The target is aspartate kinase from Calditrichota.

Target sequence: MIKIGGLVDQTNLTMYAITSLKDRPGAAAEVLNLFAREHINLEYITEGCCQQNYASLVFCVNSEFSQKVDTIIRENIEEHANHIRKREYVCILGIYGPHFREKPAIAAHFCSVLGRAGINILGLSSSISTISAIIDIREREKALNALMQVFKLP

Starting binder: GSKAIELEVPSDDDDDDDIDKAFEKREELLKENGVKSEDDVESFSAVFLEEDGKRVFILFILLKN

A model of the two together, with the target as the first chain:
């Protein structure tokens, strides 16, 4: 078993993907500022810019904010983005530890554990100390059981 | 920030192939951008979406300064 420092386990989430935001540099930051002004806390934020001044932004919010997020998107973002997608009833499961020295290998192993359990991964994030996945909430118990057979808590 | 690259994956019904393809493309992008050490990669994300019956993924790579 592989030792880890702990788990990431966040429920009651709605996932949004806003892709091909266009017009100007900094478009993703402007979107994030809209949510900040409305005091909406974002979970699992991934953003990046492409070479043609397009931006992509993927994030989760607690579902209690989903109607407010929908309104902000409709009023401020839809005219500037090619694709906007929403997925309700998701959760985030992940592992963290101070010594993920071979991050790609651990991330691949994490994905393999979930894949062998038949769990569809909607998003994957790997950083220096954390690997997490967005999954359907209905698969959370199965995913957690599969992870705990391979990764050992302190 | 991060460098985001949107890719349409020509994929069948096997979700394991999507994850493998994402890691393969990650290695290609690191090589194309002259990255020689995993220590130069601060974070990596892959998001898997479905559009019109097609599976698509987006890779986000953040390199250290």
């Amino acid at each position: 078993m592989i030792k880890i420092g702990g788990l990431v386990d966040q429920t009651n989430l709605t996932m949004y993907a806003i892709t091909s935001l266009k017009d100007r540099p900094g478009a993703a930051a402007e979107v994030l500022n809209l949510f900040a002004r409305e005091h909406i806390n974002l979970e699992y934020i991934t953003e990046g810019c492409c070479q043609q001044n397009y931006a992509s932004l993927v994030f989760c919010v607690n579902s209690e904010f989903s109607q407010k997020v929908d309104t902000i998107i409709r009023e401020n973002i839809e005219e500037h983005a090619n694709h906007i997608r929403k997925r309700e009833y998701v959760c985030i499961l992940g592992i963290y530890g101070p010594h993920f020295r071979e991050k790609p290998a651990i991330a691949a192993h994490f994905c393999s554990v979930l894949g062998r359990a038949g769990i569809n991964i909607l998003g994957l994030s790997s950083s220096i100390s954390t690997i997490s996945a967005i999954i359907d909430i209905r698969e959370r118990e199965k995913a957690l059981n599969a992870l705990m057979q391979v990764f050992k808590l302190p | 920030g991060s460098k985001a690259i949107e890719l349409e994956v020509p994929s069948d019904d096997d979700d394991d192939d999507d994850i493998d393809k994402a890691f393969e493309k990650r290695e290609e992008l690191l090589k194309e951008n002259g990255v020689k050490s995993e220590d130069d990669v601060e974070s990596f994300s892959a998001v898997f979406l479905e559009e019109d019956g097609k599976r698509v993924f987006i890779l986000f790579i953040l390199l250290k300064n």

All structures here are computed, and the effect of each change is inferred from those predictions rather than measured.

## Mutant 1: A4L+F44N

Binder A4 grazes target C49, and F44 pairs backbone to backbone with target S126. The mutant ranks far worse than the starting design. No reliable pose emerges, so neither change can be singled out.

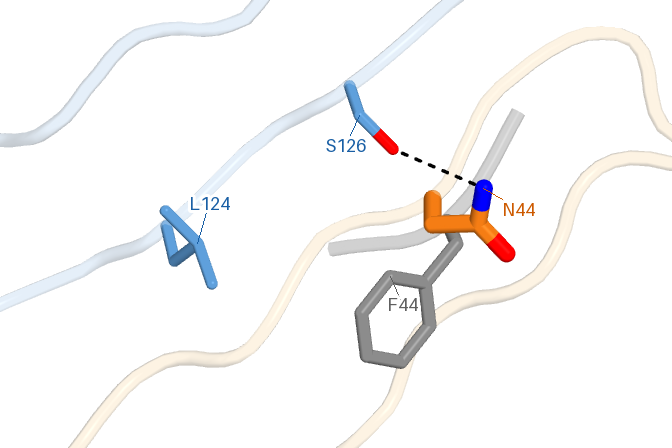
F44N near target L124 and S126, with the old side chain gray, the new one orange and target residues blue. The close-ups each come from a single predicted structure, whose polar contacts are dashed; the description keeps to bonds found in a majority of the models.

## Mutant 2: D15Q+D40E

Both aspartates sit in binder loops without lasting target contact. Predicted affinity is higher, and this becomes the working design. Q15 rests against target N120 and I121 and hydrogen-bonds to the I121 backbone, while E40 stays free. The longer, neutral amide may reach this edge more easily, though the changes are not tested separately.

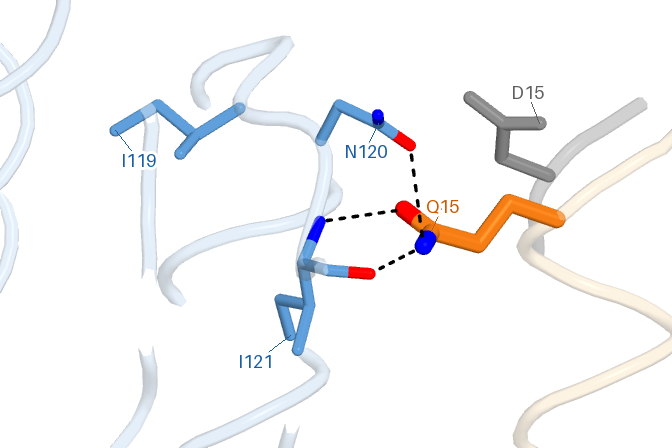
D15Q with target I119, N120 and I121.

## Mutant 3: L49F+E50P

On the binder's second strand, L49 lies against target A17 and R85, and E50 makes a backbone hydrogen bond to R85. The ranking is essentially unchanged, so the working design stays. F49 additionally reaches target M15, but proline gives up the hydrogen bond, and a gain and a loss may cancel.

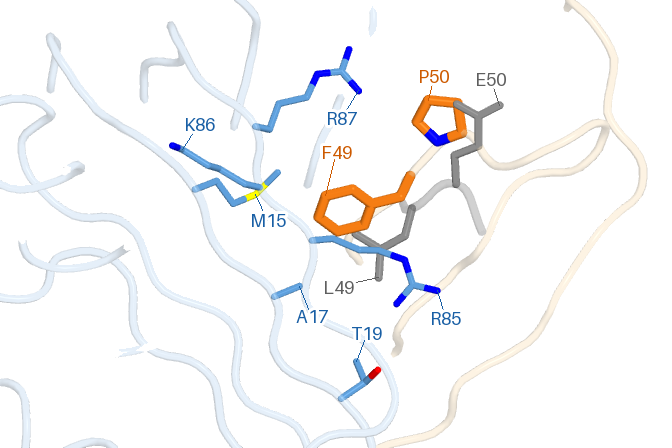
L49F+E50P with target M15, A17, R85 and R87.

## Mutant 4: K21L+L49F

K21, in the binder's helix, has no stable target contact, while L49 meets target A17 and R85. This mutant ranks better and is carried forward. L21 remains off the interface, and F49 again adds target M15. The broad ring plausibly covers this patch more fully, but K21L may also contribute.

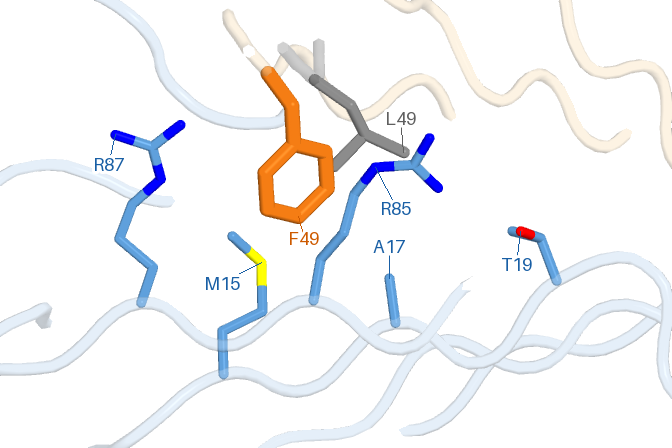
L49F among target M15, A17, T19, R85 and R87.

## Mutant 5: I19V+F44N

Helix residue I19 leans on target C111 and I121, and F44 pairs with the backbone of target S126. Predicted affinity is far lower, and the model finds no trustworthy pose. F44N is shared with mutant 1, which casts suspicion on it. The ring may support the binder's own fold in a way that polar asparagine cannot.

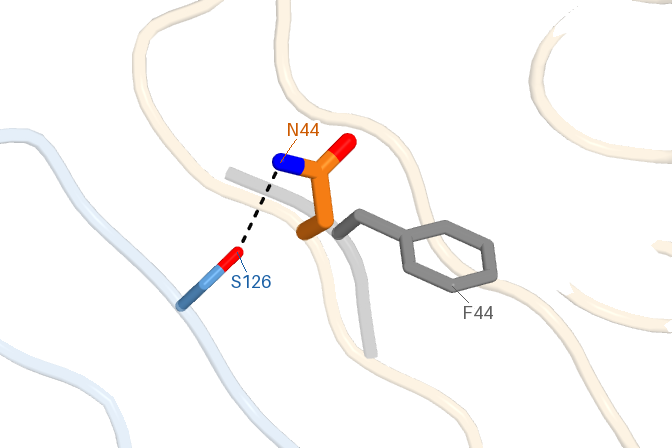
F44N beside target S126.

## Mutant 6: S2I+A4L

On the binder's first strand, S2 hydrogen-bonds to the backbones of target E47 and C49, while A4 sits against target G48 and pairs with C49. The result ranks worse than the working design. I2 loses touch, L4 only brushes C49, and binder E6 loses target T19 and R85. The bulkier side chains may push this strand away.

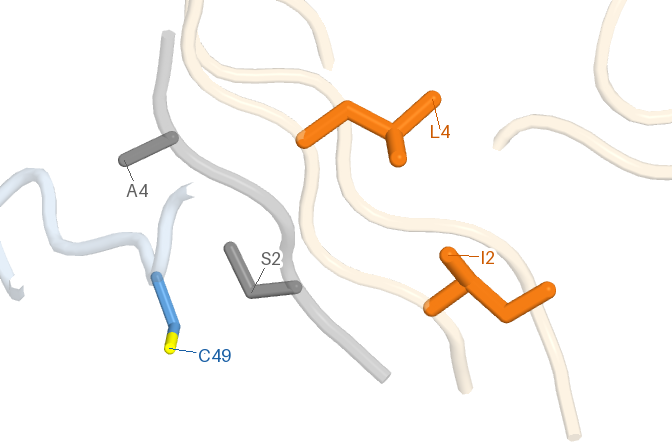
S2I+A4L near target C49, with the old binder laid onto the new pose.

## Mutant 7: V47F+F48Y

Binder V47 touches target V58 and G123. F48 covers target I121, L122 and G123, with backbone bonds to L122 and R87. Predicted affinity is lower. F47 spreads onto target Y44, T46 and I134, but Y48 keeps only L122. The added bulk may disturb how the strand seats, despite the extra contacts.

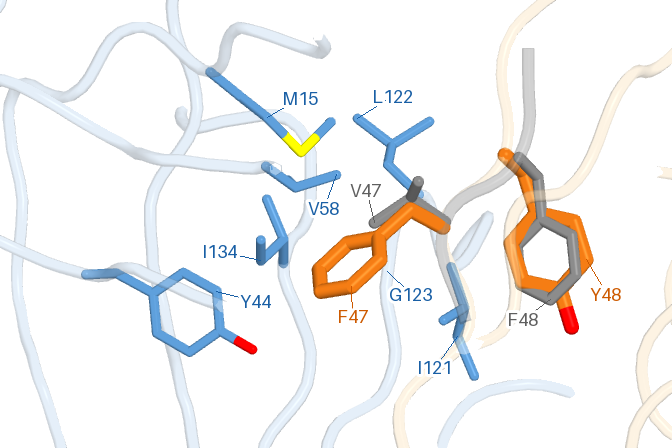
V47F+F48Y with target Y44, V58, I121, L122, G123 and I134.

## Mutant 8: E6Q+V47L

Binder E6 hydrogen-bonds to target T19 and forms a salt bridge with R85, and V47 meets target V58 and G123. This pair ranks worse. Q6 bonds to target S56 instead, and L47 retains only V58. Losing the charge pair could be responsible, as could replacing a compact, strand-favoring valine.

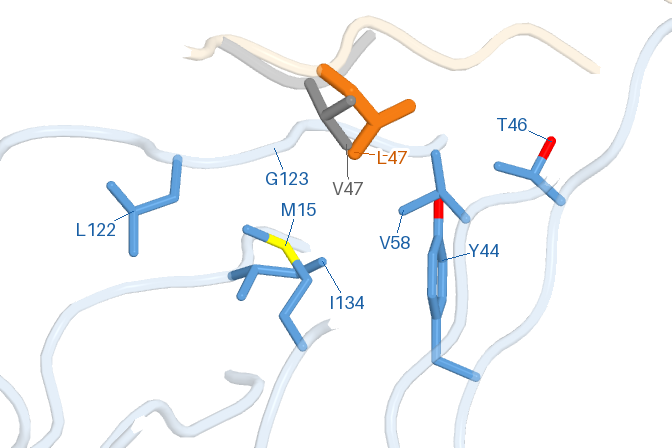
V47L with target V58, G123 and their neighbors.

## Mutant 9: F48H+E51Q

Binder F48 lies across target I121 to G123, and E51 forms a salt bridge with target R85. The mutant ranks far worse, with no dependable pose. A hydrophobic ring turns polar and a complementary charge disappears, and either might account for it.

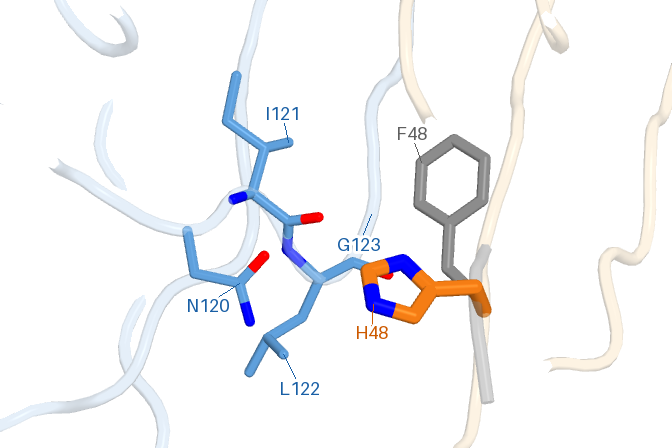
F48H beside target N120, I121, L122 and G123.

## Mutant 10: A4V+F48I

Binder A4 rests on target G48 and pairs with C49, while F48 covers target I121 to G123. Predicted affinity comes out lower. V4 keeps its pairing and adds target S56, but I48 holds only the backbone pairing with target L122. This suggests that position 48 needs phenylalanine's shape as well as its hydrophobicity.

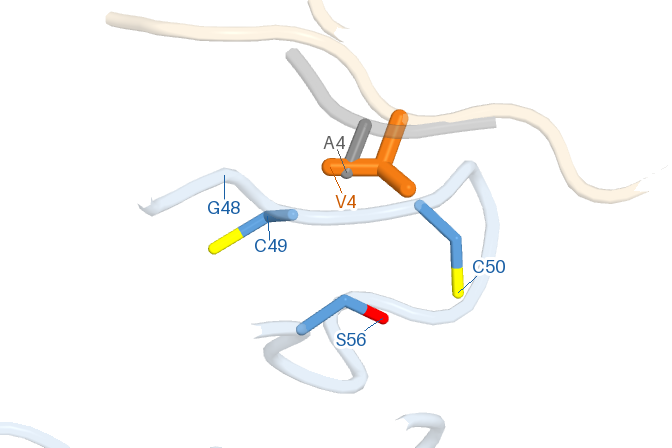
A4V with target G48, C49, C50 and S56.

## Mutant 11: K3M+S43L

Binder K3 skims target G48 and C49, and S43 sits against target S127. Predicted affinity is about the same, and neither change is kept. M3 remains peripheral and L43 only brushes target T46 and S125 to S127, so the greasier side chains seem to find little to bury.

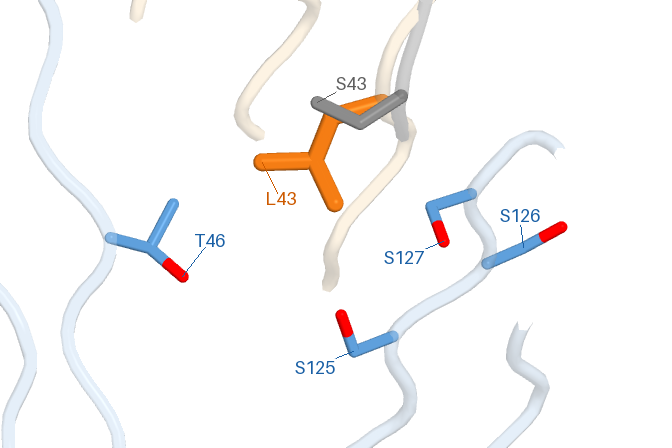
S43L with target T46, S125, S126 and S127.

## Mutant 12: S2I+A4K

Binder S2 and A4 both pair with the backbone of target C49, and A4 also touches G48. The mutant ranks worse. I2 now meets target G48 and K4 meets C50, but the pairing is gone, as are binder E6's links to target T19 and R85. As in mutant 6, larger residues appear to unseat the strand.

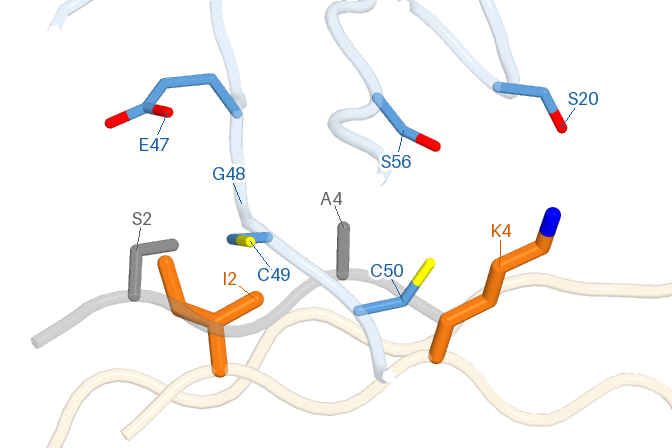
S2I+A4K with target E47, G48, C49 and C50.

## Mutant 13: S43Q+E50A

Binder S43 contacts target S127, and E50 just grazes target R87. Predicted affinity is far lower, and no pose can be trusted. Those modest contacts do not explain the drop, particularly as both positions tolerated other residues in mutants 3 and 11.

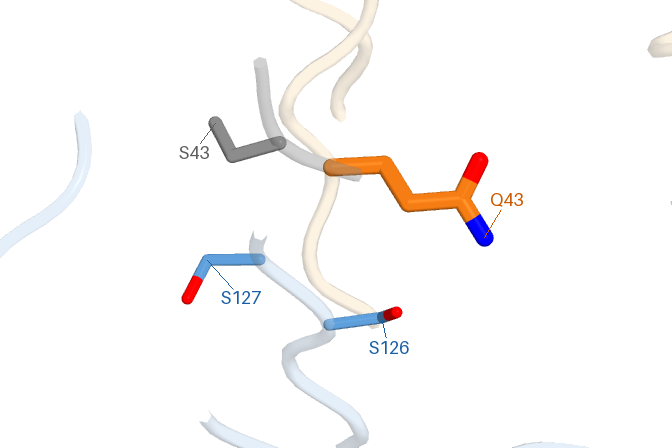
S43Q near target S126 and S127, with the mutant laid onto the earlier design's pose.

## Mutant 14: K3M+E42I

Binder K3 lightly touches target G48 and C49, and E42 does the same at target S126 to I128. The mutant ranks better and becomes the working design. Both new residues stay marginal, binder F60 gains target L57, and S2 loses its hydrogen bonds. The contacts offer no clear explanation. Since K3M brought no gain alongside S43L, isoleucine's preference for strands is one possibility.

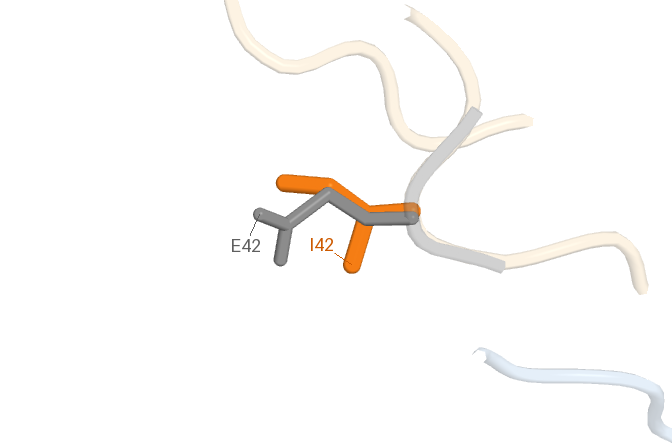
E42I, with no target residue close enough to be drawn.

## Mutant 15: S45G+F49E

Binder S45 lies against target T46 and hydrogen-bonds to S125, while F49 spans target M15, A17, R85 and R87. This combination ranks far worse. G45 has only fleeting contact, and E49 trades the ring's packing for a salt bridge with R85. That charge pair probably cannot make up for the lost surface and a more flexible strand.

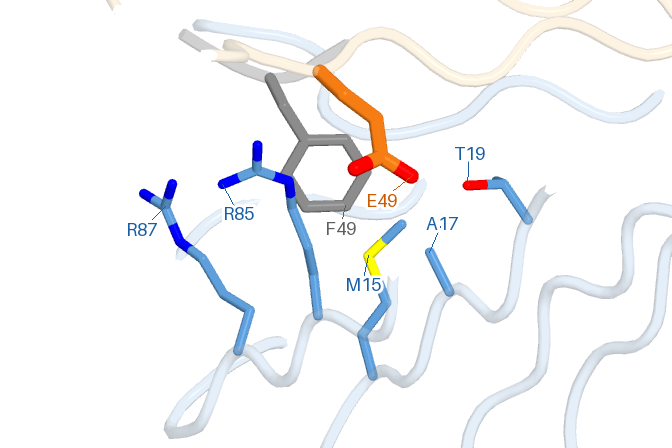
F49E among target M15, A17, T19, R85 and R87.

## Mutant 16: F49V+F60R

Binder F49 covers the patch around target M15 and A17. F60, on the third strand, rests on target T46, E47 and S56 to V58. Predicted affinity is far lower. The pose shifts, leaving V49 on target T19 and R60 on E47 alone. Removing both rings likely strips away packing that holds the binder in place.

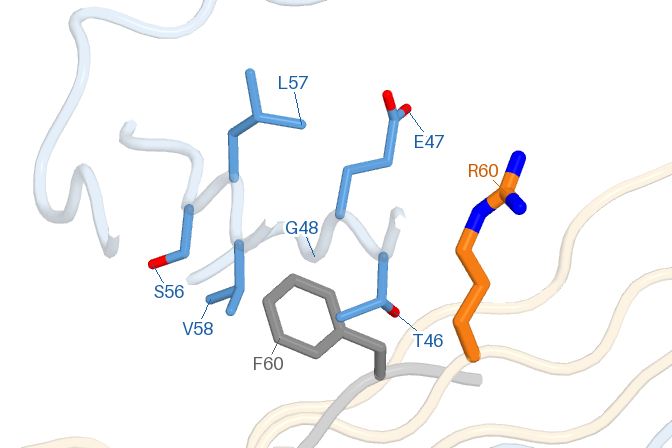
F60R with target T46, E47, G48, S56, L57 and V58.

## Mutant 17: A4P+E51D

Binder A4 pairs with the backbone of target C49, and E51 both lies along target R85 and forms a salt bridge with it. The mutant ranks worse. P4, lacking an amide hydrogen, loses the pairing, and the shorter D51 keeps the salt bridge without the packing. Either could matter, and binder E6 also loses its polar contacts.

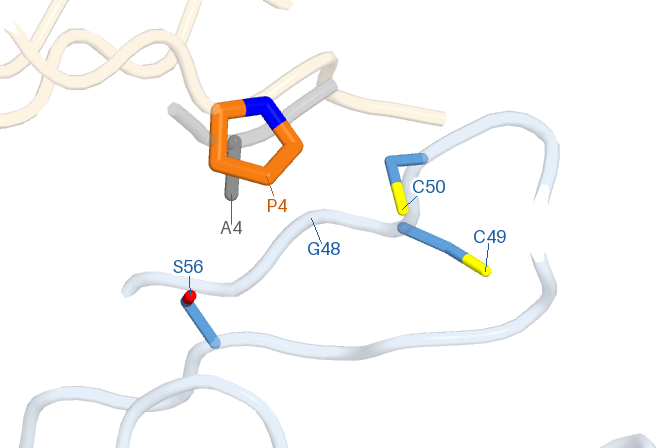
A4P with target G48, C49, C50 and S56.

## Mutant 18: V56K+F60Y

Binder V56 is in faint contact with target R85, and F60 sits on target T46, E47 and S56 to V58. Predicted affinity is much lower. K56 makes no lasting contact, and Y60 touches only target E47 and G48. The hydroxyl may not fit the ring's site, or the lysine may be repelled by R85.

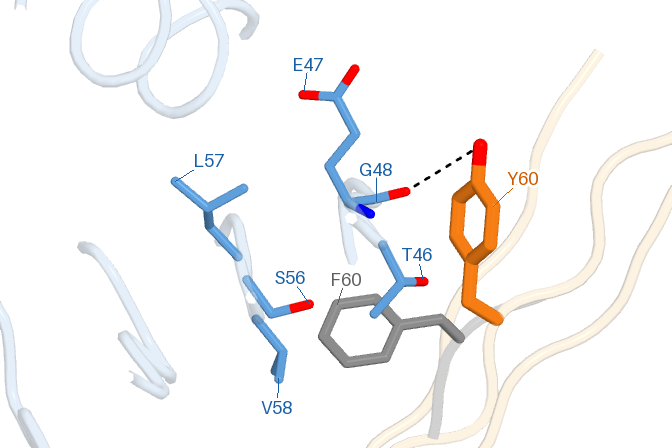
F60Y with target T46, E47, G48, S56, L57 and V58.

## Mutant 19: I19M+F44I

Binder I19 contacts target C111 and I121, and F44 pairs with target S126. The mutant ranks far worse. M19 loses C111, I44 keeps the backbone pairing, and binder F23 loses target L124. The helix may sit less well, although the two changes cannot be separated.

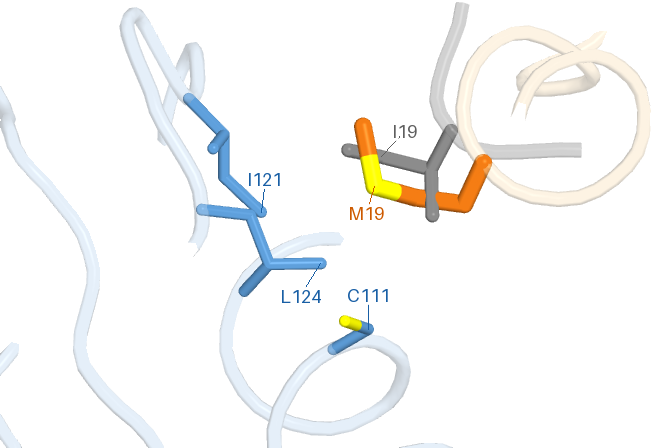
I19M with target C111, I121 and L124.

## What the predictions favor

The best design is mutant 14, which carries K3M+D15Q+K21L+D40E+E42I+L49F and ranks far better than the start, with a confidently predicted interface.

Final binder: GSMAIELEVPSDDDQDDDIDLAFEKREELLKENGVKSEDEVISFSAVFFEEDGKRVFILFILLKN

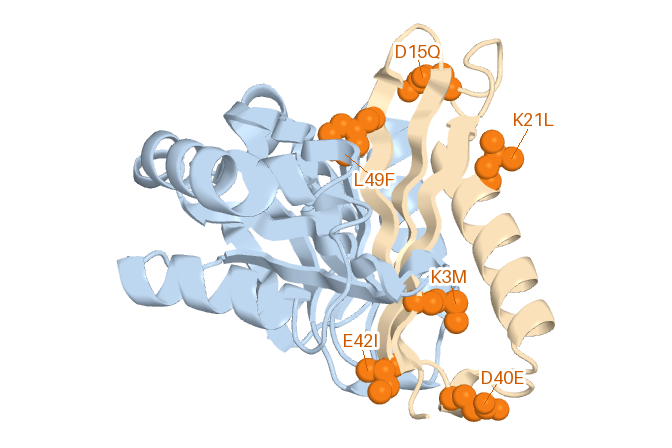
The final complex, with the target pale blue, the binder pale orange and side chains that differ from the start as orange spheres.

The predictions favor a binder strand running along the target's strand edge, with F44, A46 and F48 pairing with target S126, L124 and L122. Phenylalanine is favored at binder 48 against target I121 to G123, at 49 over target M15 and A17, and at 60 against target T46 and V58. It also appears preferable at 44, perhaps for the binder's own fold.

Between these rings, the modelled interface suits serine at binder 45, bonding to target S125, and a compact valine at 47. A small alanine at 4 fits against target G48, glutamates at 6 and 51 complement target R85, and helix residues I19 and F23 supply hydrophobic contact with target C111, I121 and L124.

The predictions argue against enlarging binder positions 4 or 47, replacing the rings at 44, 48, 49 or 60, even with tyrosine at 48 or 60, and neutralizing the glutamates facing target R85. Because every mutant carries two changes, these preferences are inferences from pairs.